Nanobody designs against a Streptococcus DUF1398 domain-containing protein

Target, the DUF1398 domain-containing protein: MFTLENINRGHEQFTGPDFPKLIAYFKELGMVENRVNIQSGLVTYRSTTGQLLEKTGYQVTGLVADKVNRDQFLASLRHHQAGQTDFPTFCQETAEAGIYQWVIDLEAMTCSYVDKTGEPVFVEIIPSVDK

Starting nanobody: QLQLVESGGGLVQAGGSMRLSCAASRNIIGYSMGWHRQAPGKQRELVAKIARTRPDYADSVKGRFTISRDNTKNTVYLQMNSLKVEDTAVYYCAAEPRWSPLEYWGQGTQVTVSS

All structures and effects on binding here are computed from a model's assessment of the interface, not measured.

1. The starting nanobody with G30Y in CDR1 and S100N in CDR3 is predicted to bind far more weakly. In the parent, the backbone of G30 hydrogen-bonds to target T15, while S100 rests against target H11 and hydrogen-bonds to target K55. The new design cannot be placed reliably on the target. A tyrosine may crowd the close backbone approach at position 30, but the effects of the two changes cannot be separated.

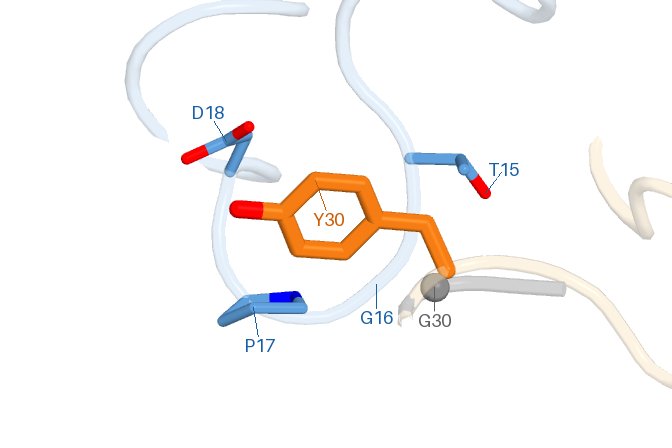
G30Y laid onto the parent's pose near target T15, G16 and P17, with the old side chain gray, the new one orange and target residues blue. Only one of the repeated predictions is pictured each time, with dashes for its possible hydrogen bonds; only those that persist from model to model count as bonds in the text.

2. S100V, also made in the starting nanobody, is expected to reduce affinity. Valine still touches target H11 but has no hydroxyl to bond with target K55, which suggests that a polar partner for this lysine is useful. Nearby, binder P101 gains contact with target V43, while binder P97 and R98 lose their hold on the target's T15–G16 segment.

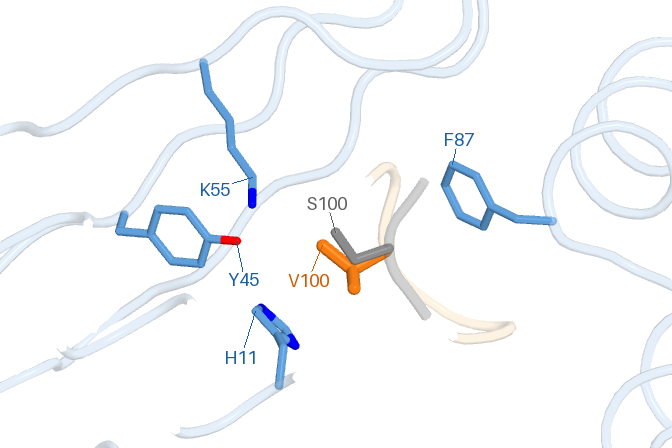
S100V with target H11, Y45, K55 and F87.

3. With W99I in CDR3, the design is predicted to bind much worse. The parent's tryptophan lies against target F19, H80, Q81, F90 and W102, a largely aromatic patch. Isoleucine is hydrophobic too, but yields no dependable model of the complex, perhaps because a short, branched side chain cannot stand in for a broad, flat ring.

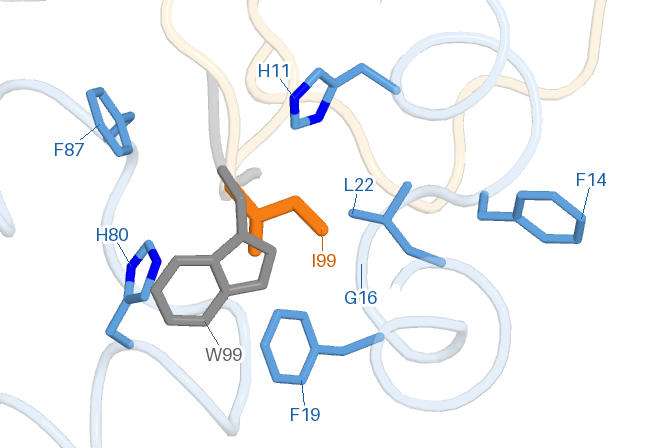
W99I among target F14, F19, L22, H80 and F87.

4. R98G in CDR3 is expected to hurt badly. The backbone of R98 hydrogen-bonds to target T15 and H80, and the residue also bonds to the backbone of target Q81 and lies along target G16, H80 and G83. The glycine design has no well-defined binding mode. Removing the side chain probably both empties this space and loosens the loop.

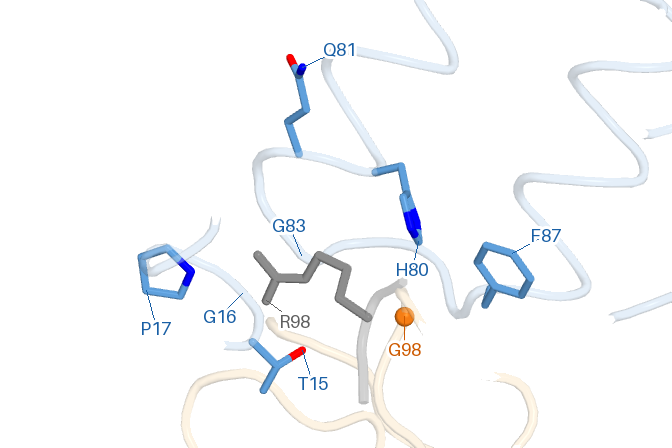
R98G laid onto the parent's pose, with target T15, G16, H80, Q81 and G83.

5. The CDR1 change I29W underperforms the parent in silico by a wide margin. I29 makes a nonpolar contact with target P17, and with tryptophan the nanobody's placement becomes uncertain. The large ring may not fit here, though this small contact does little to explain so large a drop.

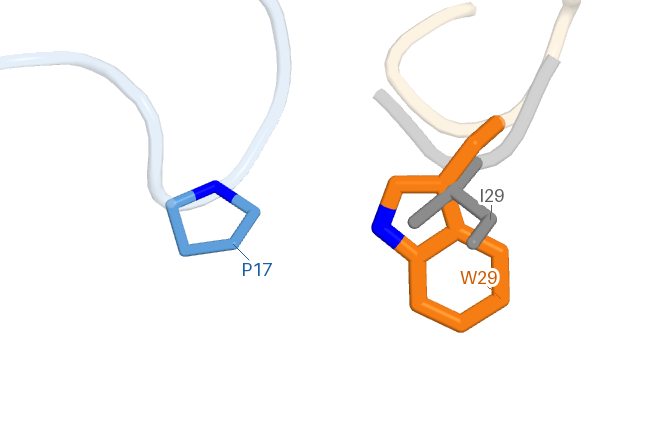
I29W beside target P17.

6. R98K is predicted to bind far more weakly than the parent. Lysine keeps the positive charge, yet no convincing complex forms in the model, so charge alone appears insufficient at this position. Its amine may be a poor substitute for arginine's flat hydrogen-bonding group next to the target backbone at H80 and Q81.

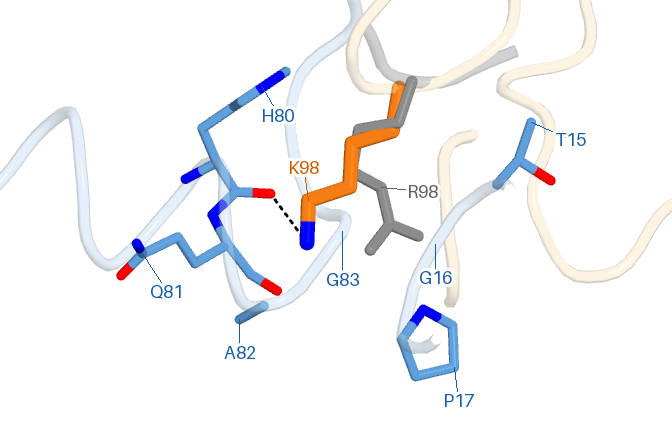
R98K with target T15, G16, H80, Q81 and G83.

7. P97G in CDR3 is expected to reduce affinity sharply. The proline sits against target T15, whereas the glycine design gives no trustworthy contacts. Exchanging the most constrained residue for the most flexible one plausibly costs the loop shape that presents binder residues 98 and 99 to the target.

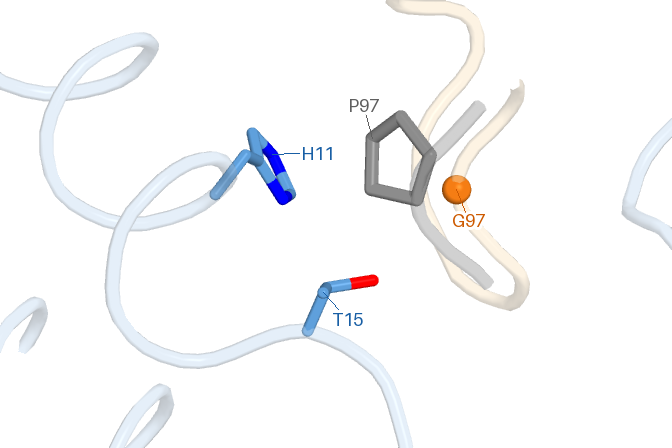
P97G near target H11 and T15.

8. R98Q is predicted to bind better, and this design becomes the parent. Glutamine preserves the main-chain hydrogen bonds to target T15 and H80, and its side chain bonds to the backbone of target G16 and H80. Arginine's contacts with target Q81 and G83 disappear, as does the bond from binder T53 to target Q84. An amide both donates and accepts hydrogen bonds, so with the glycine and lysine results this suggests that matching the target's backbone matters more here than charge.

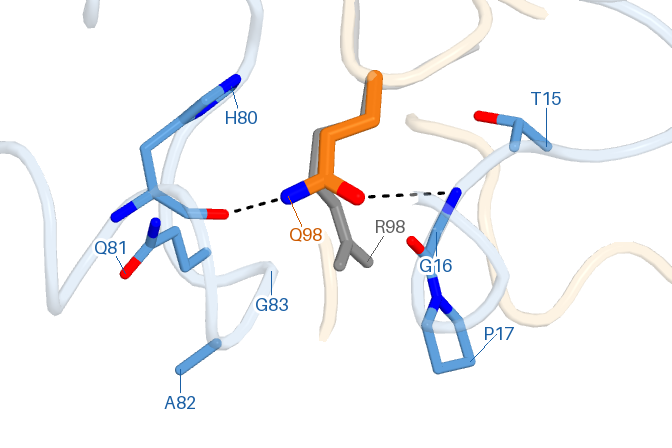
R98Q with target T15, G16, H80 and Q81.

9. Adding G30N to the R98Q parent is expected to hurt. Asparagine touches target T15 and G16, but glycine's backbone hydrogen bond to target T15 is lost. Binder P97 also leaves target H11, while binder K49 settles against target D86. A side chain at position 30 may hold the CDR1 backbone away from the target, a reading that also fits design 1.

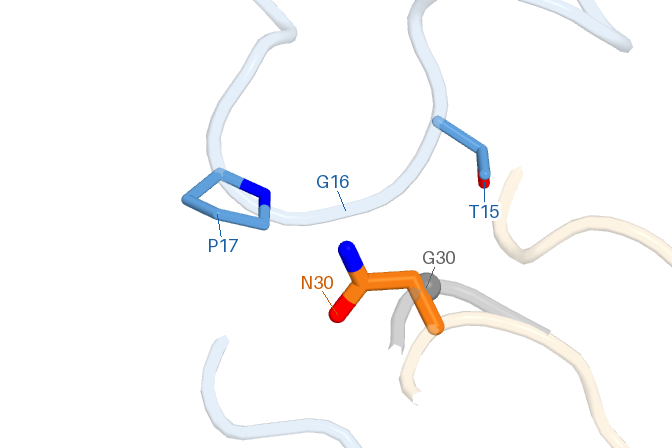
G30N beside target T15, G16 and P17.

10. Y31V in CDR1 is predicted to bind much worse than the R98Q parent. The tyrosine lies against target E12 and T15 and hydrogen-bonds to the backbone of target E12. No reliable pose emerges with valine, which probably falls short because it lacks both the ring's reach and the hydroxyl.

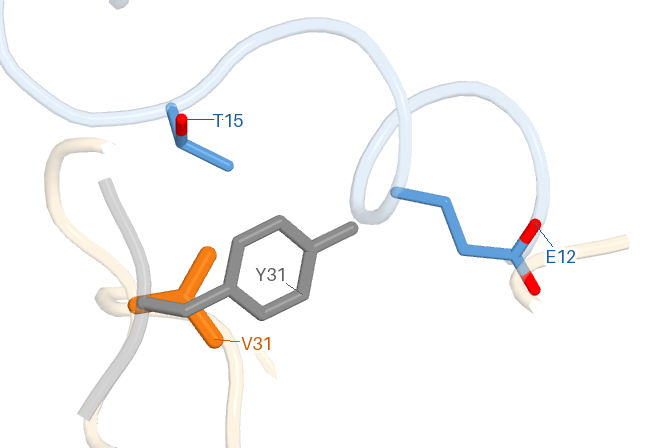
Y31V with target E12 and T15.

11. W99I, this time in the R98Q parent, again underperforms severely in silico. Here the tryptophan contacts target F19, H80, F90 and W102, and replacing it leaves the complex poorly defined. The same result with either arginine or glutamine next door points to a need at position 99 that isoleucine does not meet.

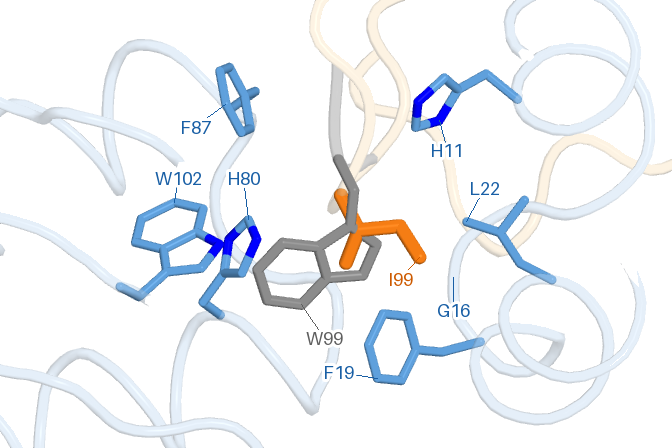
W99I among target F19, L22, H80, F87 and W102.

12. W99Y is expected to enhance affinity, and it joins R98Q in the new parent. Tyrosine keeps the contact with target F19, trades target H80, F90 and W102 for T15 and G16, and adds a hydrogen bond to the backbone of target G16. Packing is also lost between binder P97 and target H11, and between binder Q98 and target H80. Given the isoleucine results, the position seems to need an aromatic ring, and the new polar bond may outweigh tryptophan's greater surface.

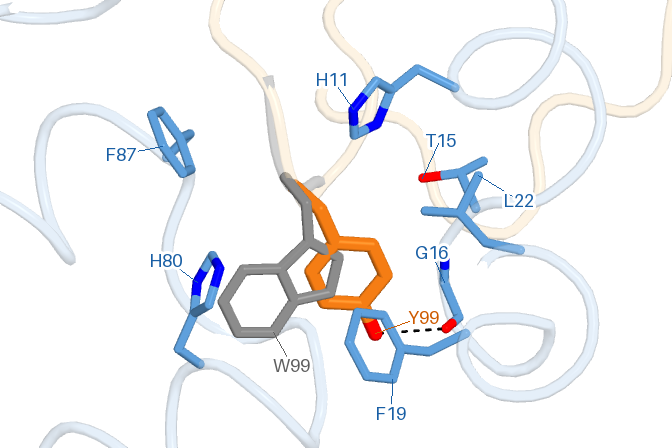
W99Y with target T15, G16, F19 and H80.

13. Together, Q98R and S100G are predicted to bind far more weakly. In the parent, Q98 hydrogen-bonds to target T15 and H80 and S100 touches target H11; the new design's contacts are too uncertain to read. Arginine is tolerated in the starting nanobody, so a loop loosened by glycine is one possible cause. Neither change is tested alone alongside Y99, however.

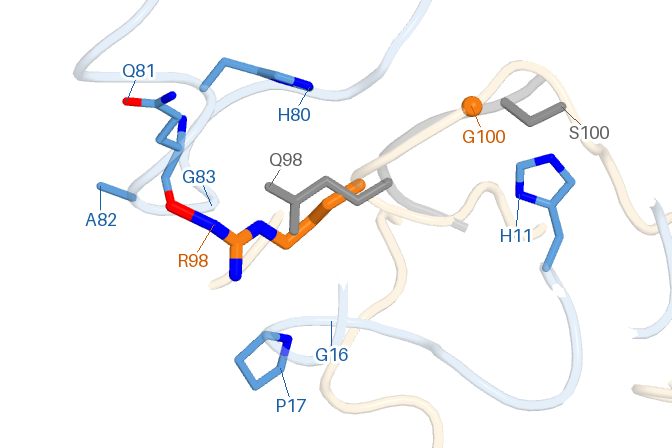
Q98R and S100G with target H11, G16, H80 and Q81.

14. The design with R52K in CDR2 and S100D in CDR3 is predicted to bind more tightly, and both changes are carried forward with R98Q and W99Y. The parent's S100 only touches target H11, whereas D100 also forms a salt bridge with target K55. K52 keeps the packing and main-chain hydrogen bond with target G83 but loses arginine's bond to the backbone of target A82. Elsewhere, binder R26 gives up its packing and salt bridge with target E12 and bonds to the backbone of target Q13. The new charge pair at position 100 is a plausible source of the gain, but neither change is isolated.

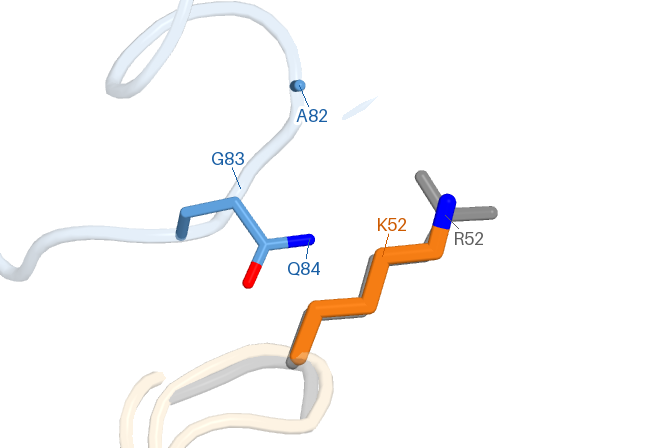
R52K beside target A82, G83 and Q84.

15. L102Y in CDR3 is expected to reduce affinity greatly and is not kept. The leucine fits against target N8 and H11, on a helix, and the tyrosine design finds no dependable placement. A longer, rigid ring may be too much for the space beside that helix.

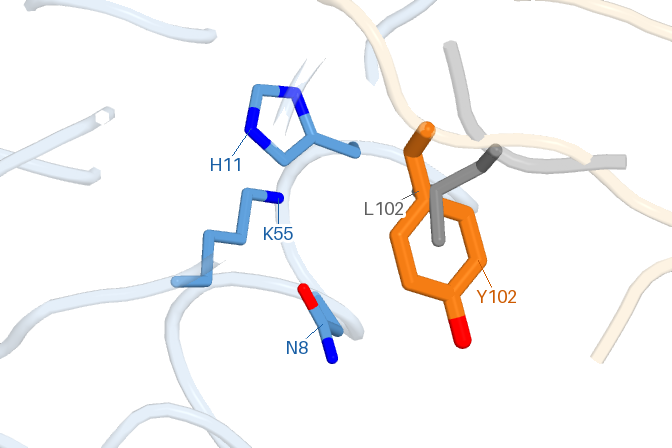
L102Y near target N8, H11 and K55.

16. E96W in CDR3 is predicted to bind about as well as the parent, which is retained. The glutamate sits close to the likewise negative target D86. Tryptophan removes that pairing but makes no consistent contact of its own. Binder R26 also loses its bond to target Q13, and binder L102 its contact with target H11, so these losses may cancel any relief from repulsion.

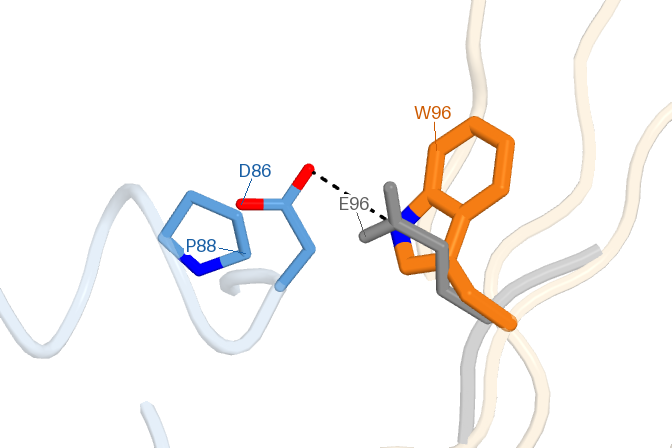
E96W with target D86 and P88.

The best design overall is design 14, which carries R52K, R98Q, W99Y and S100D. It is predicted to bind far better than the starting nanobody, and its interface is modelled with confidence.

Final nanobody: QLQLVESGGGLVQAGGSMRLSCAASRNIIGYSMGWHRQAPGKQRELVAKIAKTRPDYADSVKGRFTISRDNTKNTVYLQMNSLKVEDTAVYYCAAEPQYDPLEYWGQGTQVTVSS

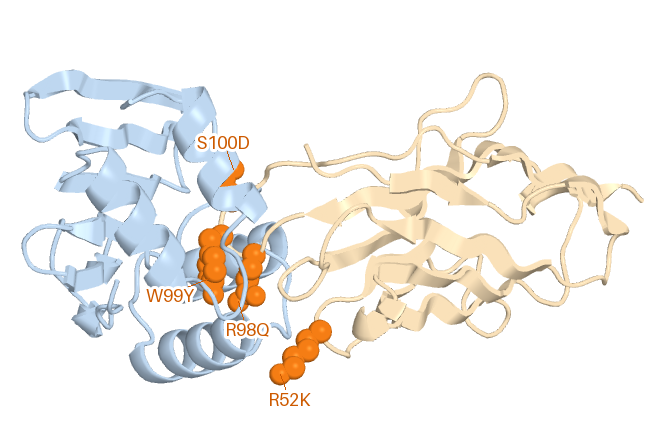
The whole final complex, with the target pale blue, the nanobody pale orange and the side chains changed by R52K, R98Q, W99Y and S100D as orange spheres.

Against this target, the predictions favor a CDR3 that hydrogen-bonds to the target around T15, G16 and H80. Of the residues tried, that means glutamine at binder position 98 and tyrosine at 99, its ring against target F19, with proline kept at 97 and leucine at 102. Aspartate at 100, facing target K55, is favored in combination with lysine at 52. In CDR1, the predictions favor keeping isoleucine at 29 against target P17, glycine at 30 for a close approach to target T15, and tyrosine at 31 to reach target E12. CDR2 covers target G83 to D86, including a salt bridge from binder K49 to target D86 whose importance is untested.

The predictions disfavor glycine at 97 or 98, lysine at 98, valine at 100, small branched residues in place of the rings at 31 and 99, and added bulk at 29, 30 or 102. Removing the like-charge pairing at 96 with tryptophan brings no predicted gain.